# Mutating a minibinder against a Bradyrhizobium cyclase domain protein

The target was an adenylate/guanylate cyclase domain-containing protein from Bradyrhizobium, possibly a single domain of it, and the binder was a 63-residue minibinder.

Target sequence: MEQEQPVRVGRRLSAIVAADVAGYSRLMGLDEVGTVRTLREHRAVIDVIVARHGGRLVKTIGDGVLLEFPSVVDAVECAVAVQAAMAQRNEGVPVDRRMLFRIGVNLGDILIDGDDILGDGVNVAARLEGIAEPGGICISSSAYEQVRGKVTVEFT

Starting binder sequence: MRFDADDIAALRPFPAEDEDGRRLLALAIYDPETDELYRFYLDRDGTLWMAPPGEPPRPLVRR

In silico complex, binder last:
């Protein structure tokens, strides 16, 4: 038995986004086929917005996604744009049938595992997702401190 | 934590409403170190509100 090599873990500070559908099981119970179709349609729009903001899909987790962005400003702007787009798509849909996403955004340390990311930064992002209101965004204090004053667009 | 009204307003993705009909920005800020959650909303007059942990909403005043 030998355990001689030092454990070297690839690490970086990253902007992590976790998102899922609020009440997905309830929606599936109401209309399984329609819910799957709506999820696919919304995801197609979300994928375009994510790419526009320079994000990458790390992996899917059931009805949810884990994303990584080159900056937390990009991540927050993407989250805002996604929720605005979903609100427009839900217009005219009965309130109890609307597909609403919860989005968590964290700036934190991650462990690099090939194309996957792990660690506390990811765990916090998932927790923020769970806290977020349906159709809402929860960002960590570290993410907020980094984006404050940088997302404001002034007209000259 | 201190919040600047202009910084929060820049993050306004869309209106939302709570059970009392208040409009929410559908934005929250969570500090995992302190377990404190702050919720934000914009009323119809354009006033930005912040609900501190366990407290009723209060206006954020621009500097």
């Amino acid at each position: 038995m030998e355990q001689e090599q030092p454990v070297r873990v690839g690490r970086r500070l990253s902007a992590i986004v976790a998102a899922d559908v609020a009440g997905y099981s309830r929606l599936m119970g109401l209309d399984e086929v329609g819910t799957v179709r709506t999820l696919r349609e919304h995801r197609a729009v979300i994928d375009v917005i994510v790419a526009r903001h320079g994000g990458r899909l790390v992996k899917t987790i059931g009805d949810g996604v884990l994303l990584e962005f080159p900056s937390v400003v990009d991540a927050v702007e993407c989250a805002v744009a996604v929720q605005a787009a979903m609100a427009q798509r839900n217009e005219g849909v009965p309130v109890d049938r609307r597909m609403l996403f919860r989005i968590g955004v964290n700036l934190g340390d991650i462990l690099i595992d090939g194309d996957d990311i792990l660690g506390d930064g990811v765990n916090v992002a998932a927790r923020l997702e769970g806290i977020a209101e349906p159709g809402g965004i929860c960002i960590s204090s570290s993410a907020y401190e980094q984006v404050r004053g940088k997302v404001t667009v002034e007209f000259t | 934590m201190r919040f600047d009204a202009d910084d929060i307003a820049a993050l306004r993705p869309f209106p939302a409403e709570d059970e009392d009909g208040r409009r929410l920005l559908a934005l929250a800020i969570y500090d995992p170190e302190t377990d404190e959650l702050y919720r934000f909303y914009l009323d119809r007059d354009g006033t930005l509100w912040m609900a501190p942990p366990g407290e009723p909403p209060r206006p954020l005043v621009r500097r």

In the starting model, the binder's first strand paired with a target strand, with backbone hydrogen bonds from binder Ala26, Ala28 and Tyr30 to target Ile137, Ile139 and Ser141. Binder Met1, Phe3, Ile8, Leu11 and Ile29 gathered around target Tyr144, while binder Asp7 and Asp35 formed salt bridges with target Arg148 and Arg127, respectively.

All structures and binding outcomes described here were computed rather than measured. Each mutant was compared with the parent sequence, meaning the best design up to that point, and every mutation was in the binder.

## Asp4Tyr and Ile29Leu

Loop residue Asp4 grazed target Tyr144 and Arg148, and strand residue Ile29 lay against target Ile139 and Tyr144. Changing them to tyrosine and leucine was predicted to weaken binding. Tyr4 only brushed target Arg148, while Leu29 kept the old contacts and added target Ser141. Binder Arg63 also came near target Arg148, so charge repulsion may have contributed, but neither mutation could be singled out.

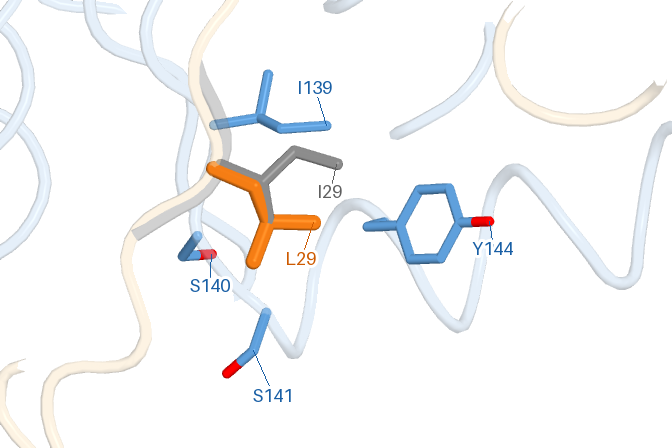
Ile29Leu, with the old side chain in gray, the new one in orange, and target Ile139, Ser140, Ser141 and Tyr144 in blue. Only one of the repeated predictions is pictured each time, with dashes for its possible hydrogen bonds; the text counts only contacts that most of the models share.

## Ala28Trp

Tryptophan replaced Ala28, which sat in the paired strand against target Cys138. The mutant ranked worse. Trp28 preserved the backbone hydrogen bonds and also reached target Ile131 and Glu133. Added contact was not enough, perhaps because a bulky ring fitted awkwardly where the two backbones ran close together.

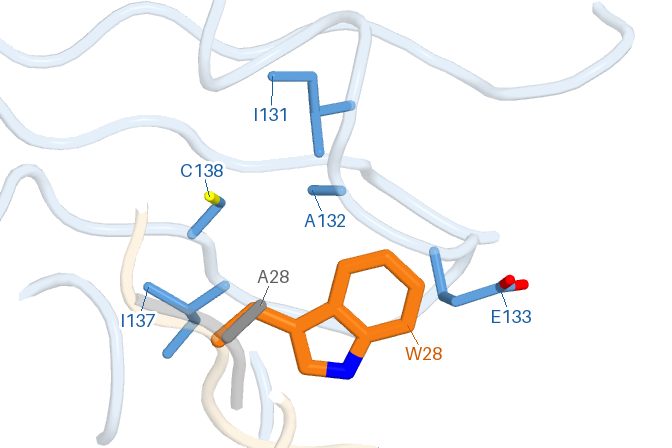
Ala28Trp beside target Ile131, Glu133, Ile137 and Cys138.

## Tyr30Leu

Strand residue Tyr30 touched target Arg127, Leu128 and Ile131 and hydrogen-bonded to that arginine. With leucine in its place, predicted binding was essentially unchanged. Leu30 lost the bond to Arg127 and the Ile131 contact but retained the backbone pairing and the other packing, which suggested that the tyrosine hydroxyl was dispensable.

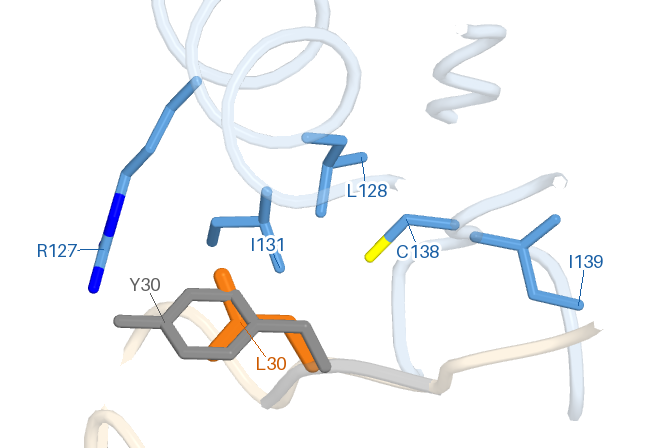
Tyr30Leu near target Arg127, Leu128 and Ile131.

## Leu25Pro

Leu25, in the loop just before the first strand, had no lasting contact with the target. A proline there was predicted to boost binding, and Leu25Pro entered the parent sequence. Pro25 rested against target Glu133. Because its ring restricts the backbone, proline may also have held the start of the strand ready for pairing.

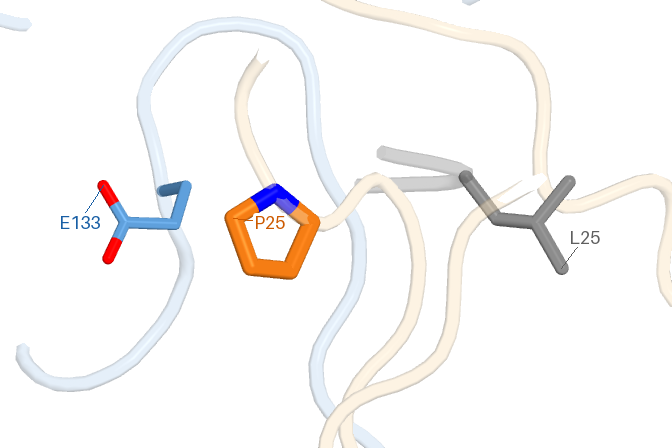
Leu25Pro and target Glu133, with the old binder laid onto the new pose.

## Ile29Asp

Aspartate was substituted for Ile29, the strand residue touching target Ile139 and Tyr144. Predicted binding was sharply reduced, and the binder could not be placed reliably on the target. The likely cause was the cost of stripping water from a charged group to bury it among hydrophobic side chains.

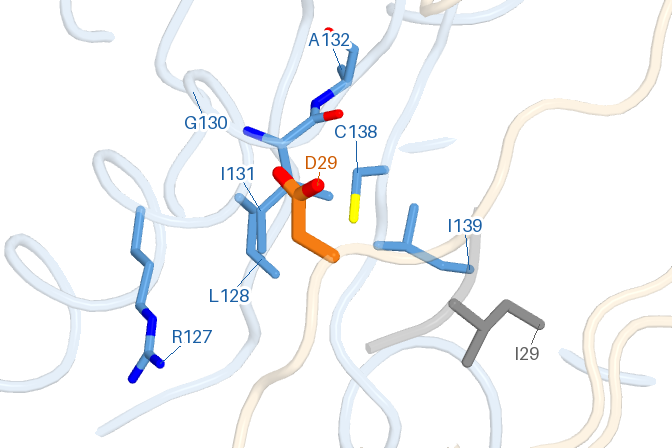
Ile29Asp laid onto the earlier design's pose, with target Arg127, Leu128, Ile131, Cys138 and Ile139.

## Met1Asn, Asp4Leu and Leu11Tyr

In the N-terminal loop, Met1 touched target Ser141 and Tyr144, and Asp4 skimmed Tyr144. Leu11, in the first helix, met target Tyr144 and Val151. The triple mutant ranked worse. Asn1 traded its packing for a backbone hydrogen bond to target Arg148, Leu4 stayed peripheral, and Tyr11 lay against target Val76, Ile139 and Val147. Thinner hydrophobic cover on Tyr144 was a plausible shared cause.

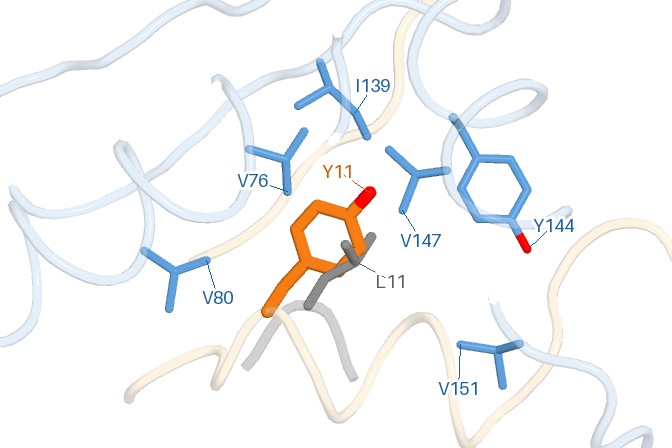
Leu11Tyr among target Val76, Val80, Ile139, Tyr144, Val147 and Val151.

## Ala26Ser

Ala26 paired with target Ile137 through its backbone. The serine mutant ranked about the same as the parent sequence and was not kept. Ser26 made the same hydrogen bond, as expected if either small side chain left the strand undisturbed.

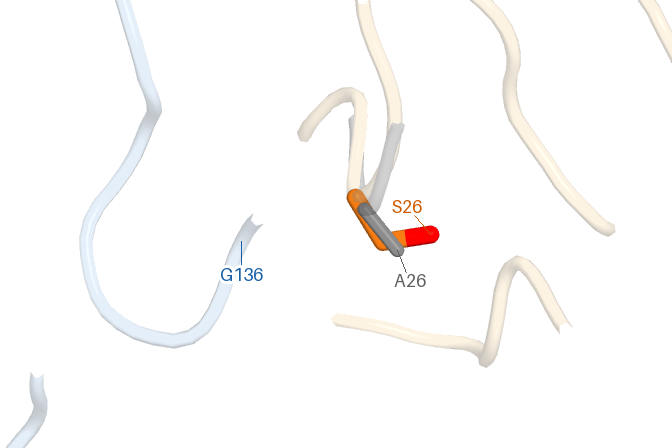
Ala26Ser next to target Gly136.

## Ala16Leu and Pro32Glu

These mutations fell in separate loops, where Ala16 had no persistent target contact and Pro32 lightly touched target Val124 and Ser141. Together they were predicted to strengthen binding greatly, and both were carried forward.

Leu16 settled on target Gly135, whose lack of a side chain allows a close approach to the backbone. Glu32 touched target Ser140 and hydrogen-bonded to Ser141 and Ser142. Binder Phe14 and Glu19 gained contacts with target Gln83 and Val95, although some packing was lost elsewhere. Either a better seated loop or the new hydrogen bonds could have explained the gain.

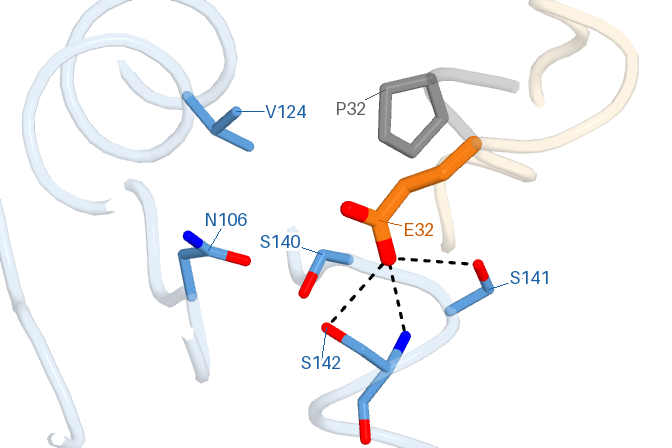
Pro32Glu with target Asn106, Val124, Ser140, Ser141 and Ser142.

## Leu11Pro and Tyr30Ser

Helical Leu11 now contacted target Tyr144 and Val147, and Tyr30 leaned on target Leu128. With proline and serine at these positions, the mutant ranked far worse and gave no trustworthy bound arrangement. Proline may have distorted the helix, and serine may have been too small and polar to cover Leu128, but their effects were not separated.

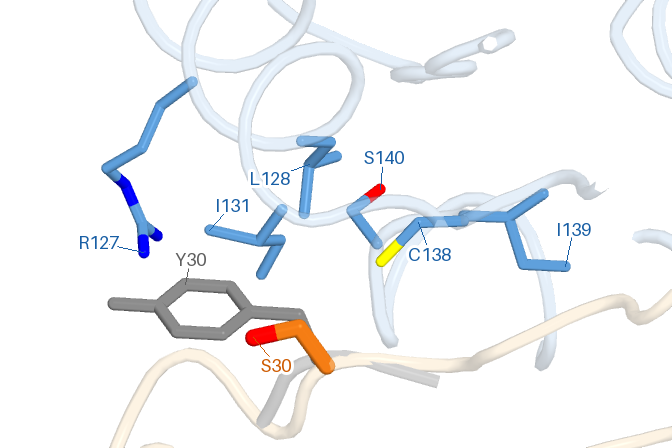
Tyr30Ser with target Arg127, Leu128, Ile131 and Ile139.

## Met1Ala, Asp6His and Leu16Thr

Met1 lay against target Ser141 and Tyr144, helical Asp6 had no regular target partner, and Leu16 covered target Gly135. The combined mutations were predicted to diminish binding greatly. Ala1 gave up the methionine's packing for a backbone hydrogen bond to target Arg148, and His6 grazed target Val153. Thr16 still touched Gly135, but binder Phe14 and Glu19 left target Gln83 and Val95. The damage could have arisen at the terminus, in the loop, or both.

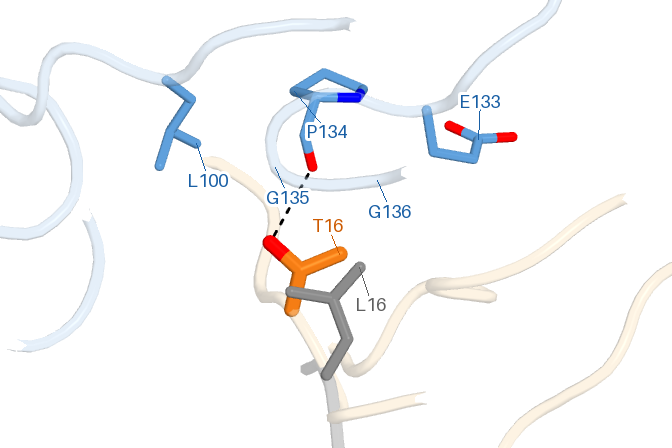
Leu16Thr near target Glu133, Pro134, Gly135 and Gly136.

## Leu16Tyr

Here Leu16, resting on target Gly135, was changed alone to tyrosine. Predicted binding was greatly reduced. Tyr16 found no stable contact, and binder Phe14, Glu19 and Pro25 lost their hold on target Gln83, Val95 and Glu133. The larger ring probably could not occupy leucine's place and unseated the surrounding loop.

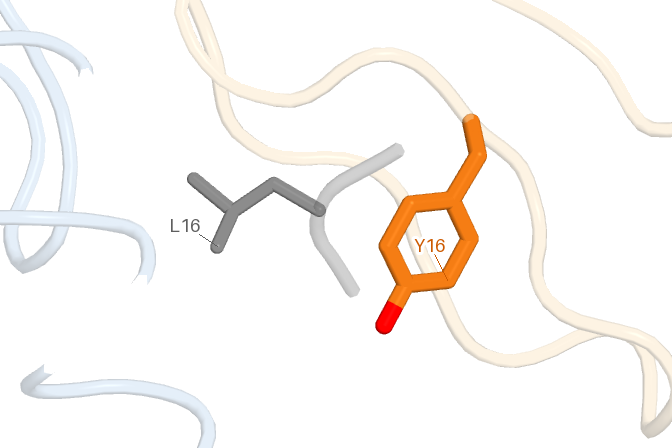
Leu16Tyr, with the old binder laid onto the new pose and no target residue near enough to draw.

## Tyr30Phe and Asp31Glu

At the end of the first strand, Tyr30 contacted target Leu128 and Asp31 just reached target Ser141. These conservative mutations left predicted binding about the same and were not retained. Phe30 touched target Arg127, Leu128 and Ile131, while Glu31 remained marginal. A hydrophobic side chain without a hydroxyl again seemed sufficient at position 30.

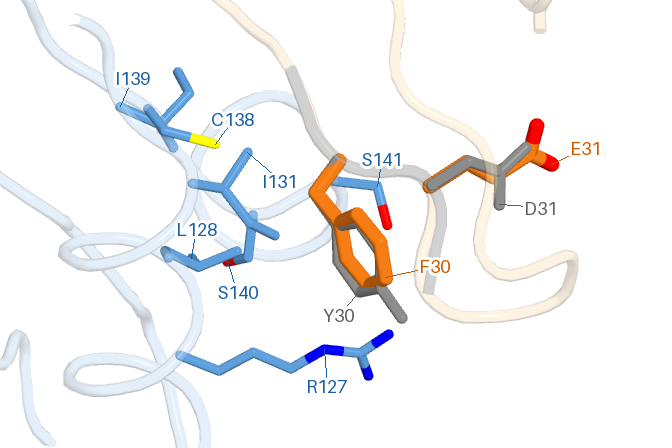
Tyr30Phe and Asp31Glu with target Arg127, Leu128, Ile131 and Ser141.

## Leu24Lys

Lysine replaced loop residue Leu24, a neighbor of target Glu133. The ranking hardly moved, so the parent sequence stood. Lys24 touched Glu133 without forming a salt bridge, which may be why the opposite charge brought no benefit. New contacts from binder Leu27 and Asp35 to target Ile139 and Arg127 made no evident difference.

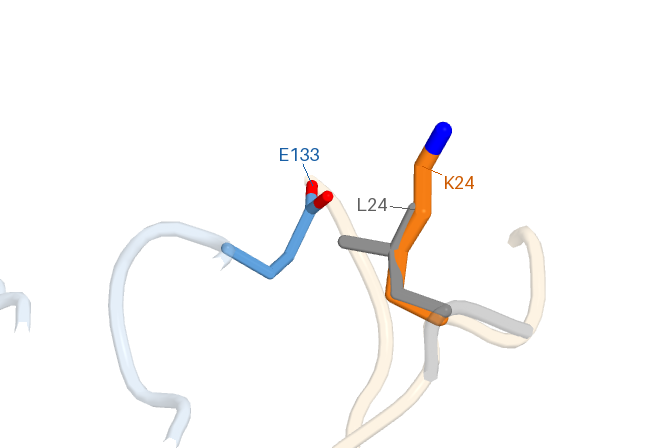
Leu24Lys beside target Glu133.

## Pro13Leu, Leu24Lys and Ala26Ser

By this stage loop residue Pro13 had no consistent target contact, while Leu24 touched target Glu133 and Ala26 paired with target Ile137. Predicted binding was improved, and all three mutations joined the parent sequence.

Contacts at the mutated positions stayed as they were. Elsewhere, binder Phe14 gained target Val80, binder Leu27 gained target Ile137 and Ile139, and binder Leu11 lost target Tyr144. Leu24Lys and Ala26Ser had each been neutral alone, so an indirect effect of Pro13Leu or of the combination was possible, but Pro13Leu was never tested by itself.

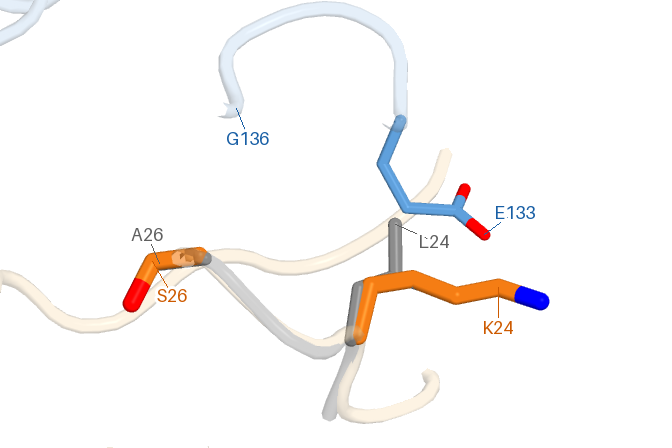
Ala26Ser and Leu24Lys with target Glu133 and Gly136.

## Ile8Lys

Ile8 extended from the first helix onto target Tyr144. Lysine there was predicted to weaken binding. Lys8 made no sustained target contact, and binder Asp7 lost its packing with target Arg148 and its hydrogen bond to target Gly149. The charged side chain probably favored water and shifted the helix, and new contacts nearby did not appear to compensate.

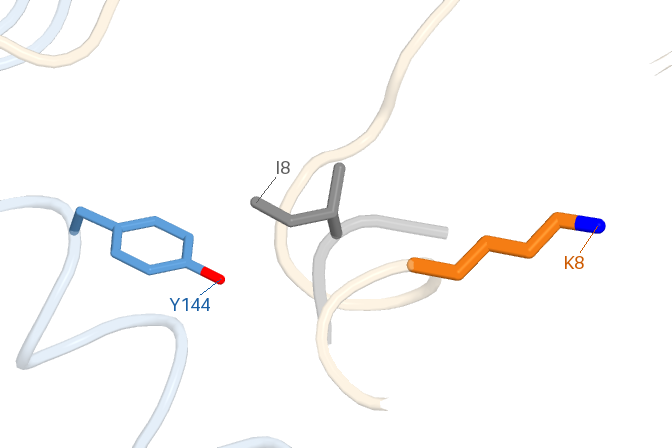
Ile8Lys and target Tyr144.

## Phe3His, Phe14Val and Ala28Phe

Phe3 touched target Tyr144, Phe14 spanned target Val80, Gln83 and Ile137 from its loop, and Ala28 faced target Cys138. This mutant ranked worse. His3 stayed on Tyr144, Val14 reached only target Ala84, and Phe28 added target Ile131, Ala132 and Glu133, while binder Tyr30 lost target Arg127. Reduced packing at position 14 and crowding at 28 were both plausible causes, the latter echoing Ala28Trp.

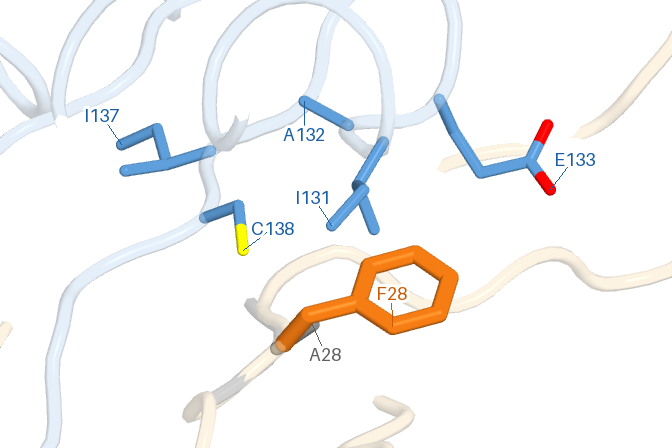
Ala28Phe beside target Ile131, Ala132, Glu133 and Cys138.

## Glu32Pro

This mutation restored the original proline in place of Glu32, which hydrogen-bonded to target Ser141 and Ser142. Predicted binding was effectively unchanged, and the parent sequence kept glutamate. Pro32 lost those bonds, while binder Tyr30 and Asp31 regained contact with target Ile131 and Ser141. The reversion suggested that Ala16Leu had supplied most of the earlier joint gain.

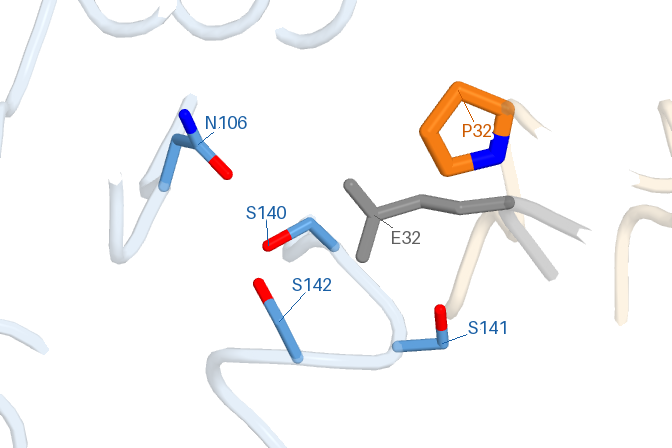
Glu32Pro with target Asn106, Ser140, Ser141 and Ser142.

## Glu19Ile

Loop residue Glu19, lying against target Val95, became isoleucine. The mutant ranked about level with the parent sequence and was not adopted. Ile19 touched target Val95 and Asp96, while binder Tyr30 lost its packing with target Arg127. Position 19 may have been too exposed for a hydrophobic side chain to help.

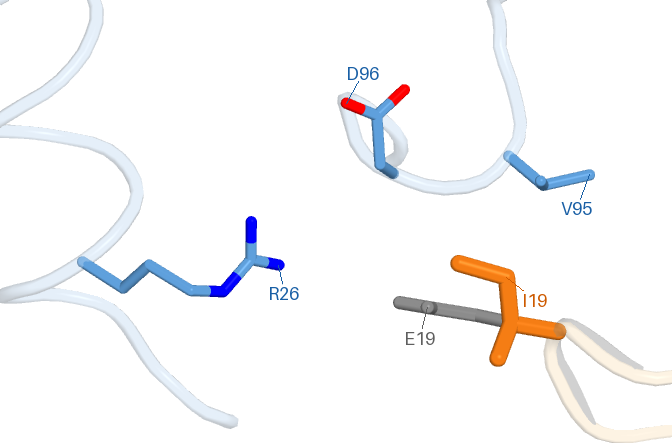
Glu19Ile near target Arg26, Val95 and Asp96.

## The final design

The best design carried Pro13Leu, Ala16Leu, Leu24Lys, Leu25Pro, Ala26Ser and Pro32Glu. It ranked far better than the starting binder, and its interface was predicted with confidence.

Final binder sequence: MRFDADDIAALRLFPLEDEDGRRKPSLAIYDEETDELYRFYLDRDGTLWMAPPGEPPRPLVRR

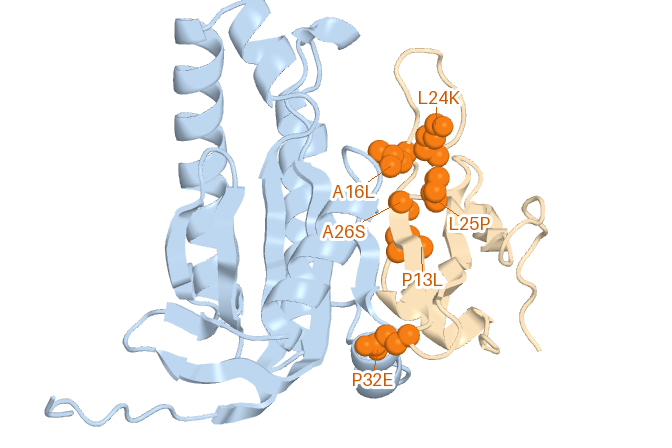
The final complex, with the target in pale blue, the binder in pale orange, and side chains that differ from the start as orange spheres.

## What this target wants from a binder

The predictions favored a binder strand, residues 26 to 30, paired with the target backbone from Ile137 to Ser141. Along it they favored alanine or serine at 26, a small alanine at 28 and a hydrophobic isoleucine at 29, while tyrosine, phenylalanine and leucine all served at 30. Binder Phe3, Ile8 and Ile29 covered target Tyr144, and binder Asp7 and Asp35 kept their salt bridges, though neither aspartate was tested by mutation.

In the loop before the strand, the predictions favored leucine at 16 against target Gly135 and proline at 25 against target Glu133, with binder Phe14 adding a broad aromatic contact. Positions 19, 24 and 32 tolerated the alternatives tried.

They disfavored charge at 8 or 29 and large aromatic rings at 16 or 28. Replacing Met1, Leu11 or Phe14 also looked risky, although that evidence came only from combined mutations. Overall, side chains that fitted the available space appeared to matter more to predicted binding than extra contacts or hydrogen bonds.